Interviewer: What surface does this antibody Fv cover on its target, a YybH family protein from Salegentibacter? These are the sequences.

Target: MKNSISLLMFILLISLSVHSQTAPANSANVEDVIHERTQMMVQKINDGDHKSFASFFAEDATMKLTGTEAFTGREAIAEAHRPMTENGMQIEIESDEIFYNEDFVTETGSYKIFTADGEQVDYGDFMTLWKNIDGNWQIYRDVISSSGK

Starting design: VH: DVQLQESGPSLVKPSQTLSLTCSVTGDSITNGGWSWIRKFPGNRLEYMGYVNTDGDPVYNPSLKSRISITRDTSKNQYYLDLNSVTTEDTATYYCANFQGEYWGQGTLVTVSA VL: DIVLTQSPATLSVTPGNSVSLSCRASQSVLFWLHWYQQKSHESPRLLIKYASIRVSGIPSRFSGSGSGTDFTLSINSVETEDFGMYFCQQIRGPGNTFGGGTKLEIK

In silico complex, binder last:
Amino acid sequence: MKNSISLLMFILLISLSVHSQTAPANSANVEDVIHERTQMMVQKINDGDHKSFASFFAEDATMKLTGTEAFTGREAIAEAHRPMTENGMQIEIESDEIFYNEDFVTETGSYKIFTADGEQVDYGDFMTLWKNIDGNWQIYRDVISSSGK
Amino acid sequence: DVQLQESGPSLVKPSQTLSLTCSVTGDSITNGGWSWIRKFPGNRLEYMGYVNTDGDPVYNPSLKSRISITRDTSKNQYYLDLNSVTTEDTATYYCANFQGEYWGQGTLVTVSA
Amino acid sequence: DIVLTQSPATLSVTPGNSVSLSCRASQSVLFWLHWYQQKSHESPRLLIKYASIRVSGIPSRFSGSGSGTDFTLSINSVETEDFGMYFCQQIRGPGNTFGGGTKLEIK
């Protein structure tokens, strides 16, 4: 069991900050929500649950990985991650910037992927577009740029 | 030590079903995925499919209409059934864990009238 | 379907020299590529997993590199025990295909 997520919980302003989009102080609340959702999503892969990982994506989301065709929809995104969960891969995410505008958030950051034995197999950067859908922040577009081997 | 061993017939007639068993010792088959691979005359390898940790099979699309991969966790075994075989199915059949770290010794199956 | 093309089909080398074997994928497999050795009458032996990670017990003269569509297995100072067939395998998605192989033989 891995406890690395507990180090990234900064503030418990969970899931309820949907209604105050125009107030300047509310952008910090959205940042905390997005960081929390990013860590929860990564934990699903790290726990071996690629289907729950995909539930963080909108039904019509796309995910683009370096050198591949885009994956469209939750089923395709889940299946794209099946090799990771079946091989016990572990993801570490470091969020960098959050850009918030009403119903959209752009999150940038970096990632690393390790084998179950702790050997790094990939790293790179991401840009994730979150969309507020019926009060829930879901990933609408995700672009992953591998810098690894 | 994890060990895999294939068992089953060495000769099968055309149109019949080829049925093989892989017996696994040294680990529980619930701890990972388990594959069937075959090598044709001429040294070409073909990945046939696997059963994942949840017991769900994943098949090579070229075989999907006639292949079945199943497991029995109480016997720590998994199985290959290949329906409607022809002489083109003559090959050495291997079982292996999904990661490719452990392989059986292989069993030659000849499809001949 | 993801096709893996290995080249050359046959590689003749004098023991002590170094070689590189190529595996090219028809679409990206990211780091999801394994390398195997198979000698006559033996089962395949996993050498390199996830493009570049040498399996425990594999001699350090074997190394893997590349990502995406272009992968290389390198053998520095080939020994007589290294002769045989070499296969790459992609494990990114359904199908889990193998390349056609490279035969490494004594020159």

Designer: It covers the end of a helix and the nearby strands and loops. On the helix, heavy Y50 and heavy F98 meet the target's E86, while light W32 and light Y50 meet its N87. Light F31 rests on a largely hydrophobic strand patch. Numbering is sequential along each chain, and residues marked heavy or light belong to the binder. All structures and outcomes here come from computation, with nothing measured experimentally.

Interviewer: Call the best design so far the parent. How does heavy F98W + light Y50G compare with it?

Designer: It is computed to be highly unfavorable, and no reliable pose emerges. In the parent, light Y50 hydrogen-bonds to target N87 and lies against M89, T115 and V121. Glycine has no side chain to do either job. Tryptophan may also crowd the place where heavy F98 meets target E86 and N87, so the blame cannot be divided.

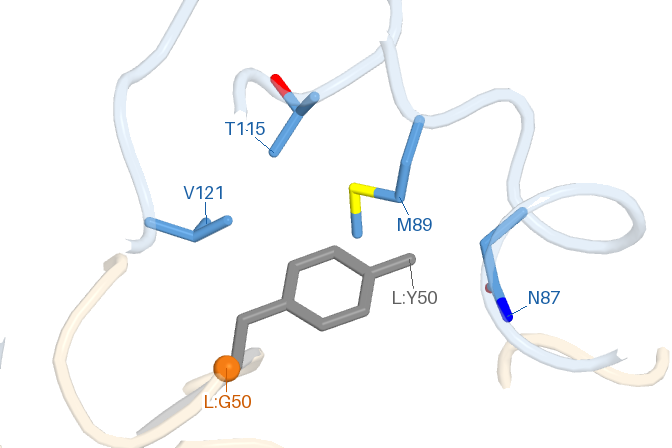
Light Y50G is laid onto the parent's pose near target N87, M89, T115 and V121, with the old side chain gray, the new residue orange and the target blue. Dashes in these pictures mark polar contacts in a single prediction; a bond that most other predictions lack is treated as absent in the text.

Interviewer: What about light L30V + light F31I?

Designer: That is expected to hurt. Light F31 covers target I113, V121 and D122, whereas isoleucine keeps only V121. Light L30 grazes target L65, T66 and T68, and valine grazes just T68. Heavy F98 also loses target N87, and light Y50 loses V121. The smaller side chains probably lack the reach this surface needs.

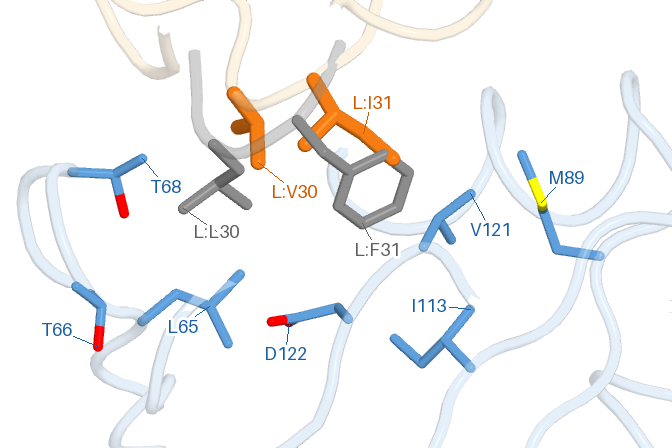
Light F31I + light L30V is shown with target L65, T68, I113, V121 and D122.

Interviewer: And heavy Q99L + light F31L?

Designer: This mutant is far inferior by the score, and its placement is uncertain. Heavy Q99 only brushes target E86 and N87, but leucine would put a nonpolar group beside them. The other leucine removes the flat ring from the target's I113 and V121. Either could contribute.

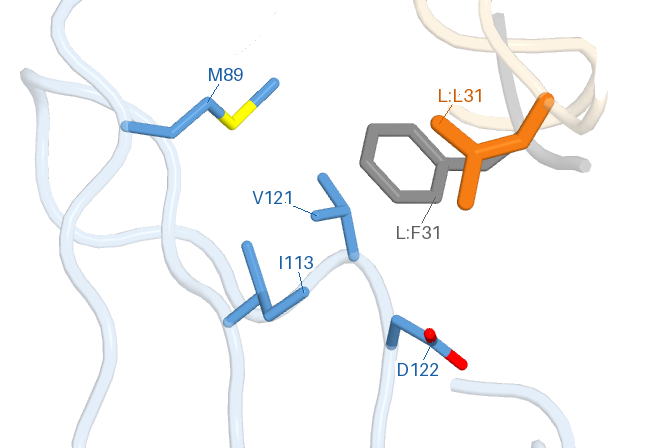
Light F31L appears beside target M89, I113, V121 and D122.

Interviewer: What happens with heavy Y50N + light I91W?

Designer: It is predicted to diminish binding. Heavy Y50 leans on target E86 and hydrogen-bonds to it, while the shorter asparagine makes no lasting contact. Target E86 instead meets heavy N52 and the backbones of heavy G33 and T53. Light I91 skims target P83 and N87, and tryptophan skims only P83. Light W32 and light Y50 stop packing against target N87, and light F31 leaves I113, which may outweigh the new contacts.

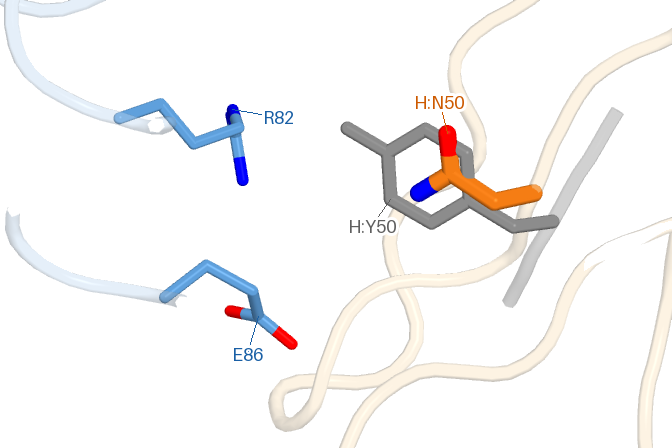
Heavy Y50N is drawn with target R82 and E86.

Interviewer: How does light W32S + light Y50N fare?

Designer: The pair is predicted to be very harmful, leaving no dependable pose. Light W32 spreads over target P83, M84, N87 and M89, sharing the last two with light Y50. Small polar side chains presumably cannot replace that aromatic cover.

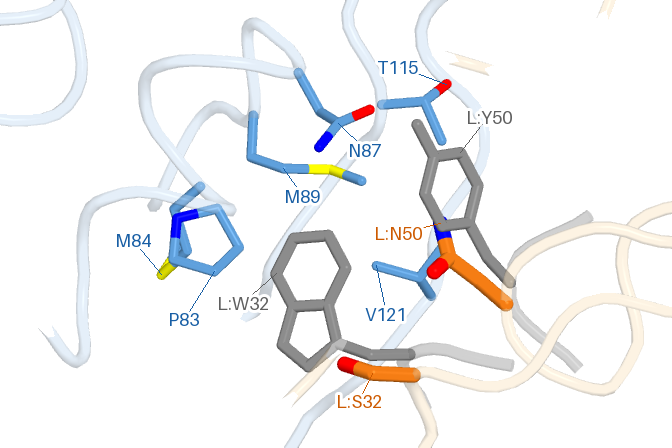
Light Y50N + light W32S is laid onto the parent's pose by target P83, M84, N87, M89, T115 and V121.

Interviewer: And light S28Y + light F31K?

Designer: That is expected to hurt badly, and the model cannot place it with confidence. Light S28 sits against target G67, where tyrosine may not fit. Lysine would bring a charge to the hydrophobic I113 and V121 of the target, though acidic D122 is nearby. Neither explanation is tested alone.

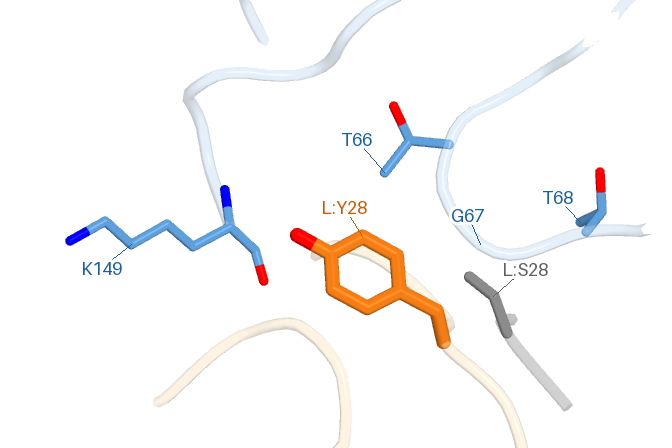
Light S28Y is shown near target T66, G67, T68 and K149.

Interviewer: What does heavy F98Y + light I53V do?

Designer: It is predicted to boost binding and becomes the parent. Heavy Y98 keeps its ring against target E86 and gains a hydrogen bond to N87. Light V53 retains target E119 but gives up the isoleucine's contact with V121. A hydroxyl suits the polar helix end and is a plausible source of the gain, although the mutations come together.

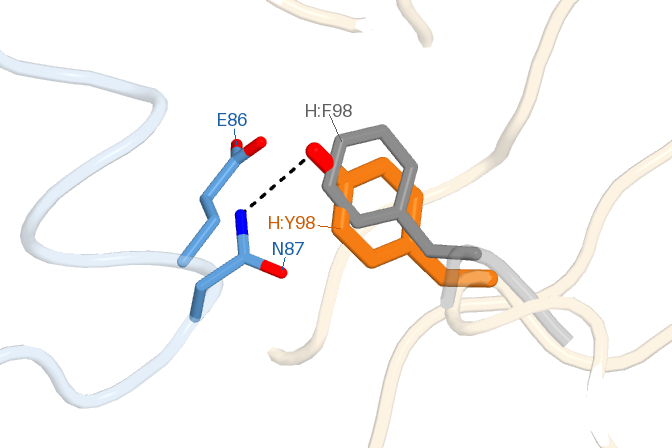
Heavy F98Y appears with target E86 and N87.

Interviewer: How about light W32M + light I91T?

Designer: By the score it is greatly inferior, with no trustworthy pose. Methionine is hydrophobic but lacks the broad, rigid face that light W32 lays over target P83, M84, N87 and M89. Light I91 has only glancing contacts with target P83 and N87, so I suspect the lost tryptophan, without being able to clear the threonine.

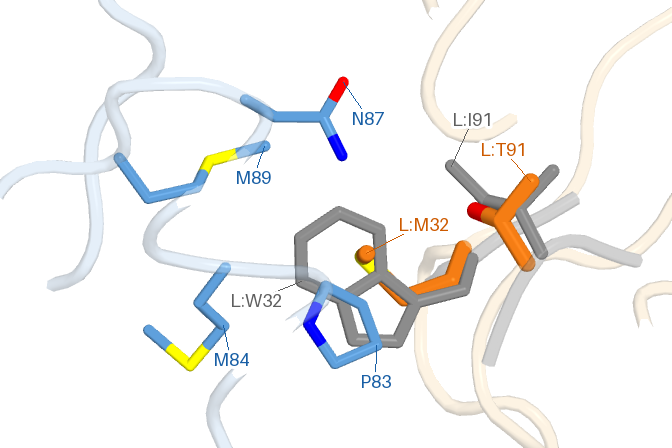
Light W32M + light I91T is drawn beside target P83, M84, N87 and M89.

Interviewer: What comes of light F31L + light S52G?

Designer: It is computed to be strongly unfavorable. In the parent, light S52 hydrogen-bonds to target K149, and glycine loses that bond. Light L31 keeps target V121 but drops I113 and D122. The pose shifts: light L31 meets target I5, light G52 brushes N3, and light S28 leaves G67. The ring and the hydroxyl may both help hold the light chain in place.

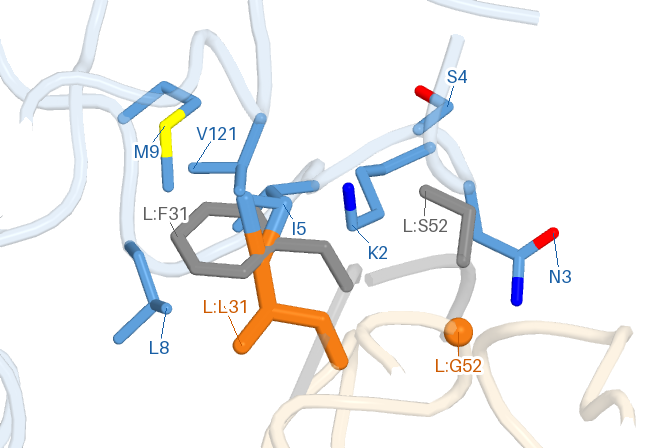
Light F31L + light S52G is shown with target N3, I5 and V121.

Interviewer: And heavy D56E + heavy V58I?

Designer: This one is expected to help, and both mutations are carried forward. Neither original residue touches the target consistently. Now heavy E56 forms a salt bridge with target R82, and heavy I58 rests against the same arginine. Each side chain gains one carbon while keeping its character, which seems enough to close the gap.

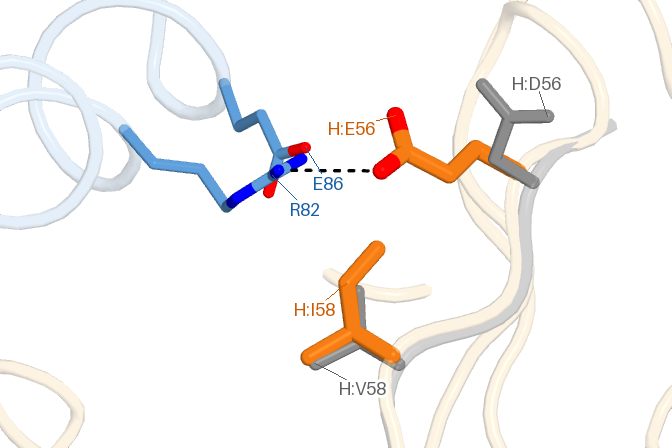
Heavy V58I + heavy D56E appears near target R82 and E86.

Interviewer: Where does heavy Y50M + light S52T stand?

Designer: It is predicted to diminish binding sharply. Methionine only grazes target R82 and E86, where the tyrosine offers E86 both a ring and a hydrogen bond. Light T52 loses the serine's hold on target K149, perhaps because branching redirects its hydroxyl. Heavy Y98 also loses its bond to target N87. A new salt bridge from light K49 to target D117 evidently does not compensate.

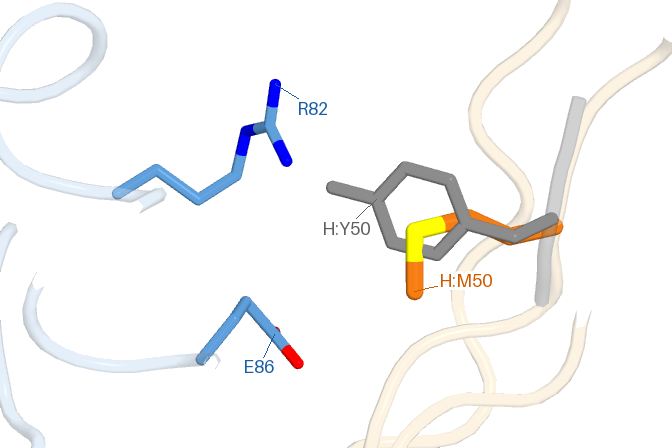
Heavy Y50M is drawn beside target R82 and E86.

Interviewer: What about light S52K + light R92F?

Designer: That mutant is superior by the score and takes over as parent. Light R92 merely skims target T68, F71 and P83, whereas phenylalanine settles against T68 and F71, and light L30 now packs against L65. Light K52 trades the serine's contacts with target K149 for a hydrogen bond to its backbone. A ring probably suits the patch around target F71 better than a charge does, but its contribution is not isolated.

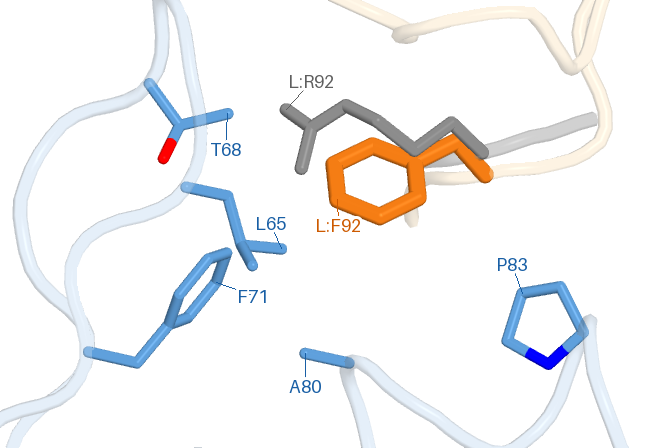
Light R92F is shown among target L65, T68, F71, A80 and P83.

Interviewer: How does heavy Y50F + light K52R compare?

Designer: It is predicted to be harmful. Heavy F50 still lies against target E86, and light R52 keeps the backbone bond to target K149, packs against it and adds a bond to the V121 backbone. Those contacts do not explain the decline. The likelier cost lies elsewhere: heavy N52 loses the hydrogen bond it makes to target E86 in the parent, and heavy E56 and I58 both let go of target R82.

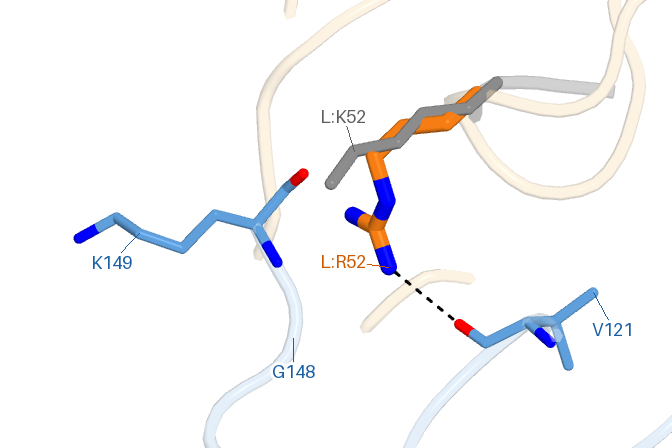
Light K52R appears with target V121, G148 and K149.

Interviewer: And heavy Y50D + light F92Y?

Designer: That is computed to be very unfavorable. Light Y92 keeps target T68 and F71 and adds L65. Heavy D50 gives up the ring's contact with target E86 and forms a salt bridge with R82, while heavy E56 switches from target R82 to K51. Heavy T53 gains hydrogen bonds to target E86, but heavy N52 loses its own, and heavy Y98 loses its bond to target N87. The added acid may compete for the arginine and disturb the network.

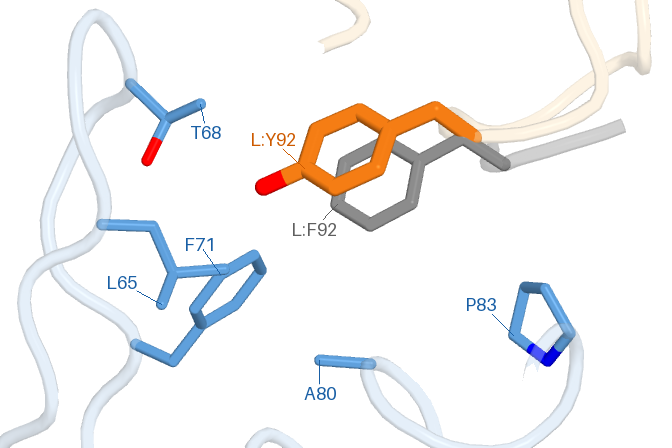
Light F92Y is drawn among target L65, T68, F71, A80 and P83.

Interviewer: Which design is best overall?

Designer: The one carrying heavy D56E + heavy V58I + heavy F98Y + light S52K + light I53V + light R92F. It is far superior to the start by the score, and its interface is predicted with confidence.

Final design: VH: DVQLQESGPSLVKPSQTLSLTCSVTGDSITNGGWSWIRKFPGNRLEYMGYVNTDGEPIYNPSLKSRISITRDTSKNQYYLDLNSVTTEDTATYYCANYQGEYWGQGTLVTVSA VL: DIVLTQSPATLSVTPGNSVSLSCRASQSVLFWLHWYQQKSHESPRLLIKYAKVRVSGIPSRFSGSGSGTDFTLSINSVETEDFGMYFCQQIFGPGNTFGGGTKLEIK

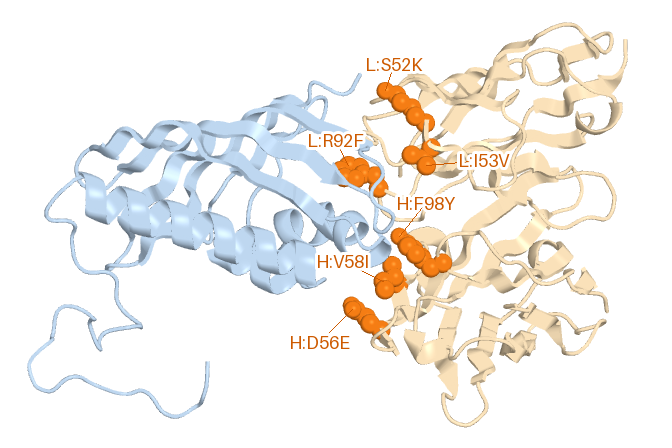
The whole final complex shows the target in pale blue and the binder in pale orange, with side chains that differ from the start as orange spheres.

Interviewer: What does this target want from a binder?

Designer: The predictions favor an aromatic core: light F31 on the target's I113 and V121, and light W32 and light Y50 around its N87 and M89. At the polar helix end, they favor tyrosines at heavy 50 and 98, with heavy N52 bonding to target E86. Around the edges, they favor glutamate at heavy 56 and isoleucine at heavy 58 to reach target R82, phenylalanine at light 92 against target T68 and F71, and a hydrogen bond from light 52 to target K149.

They argue against shrinking the core rings or replacing heavy Y50, even with phenylalanine. Every mutant that does so is inferior, though each carries a second mutation. New contacts are not expected to help when they come at the expense of the network around target R82, E86 and N87.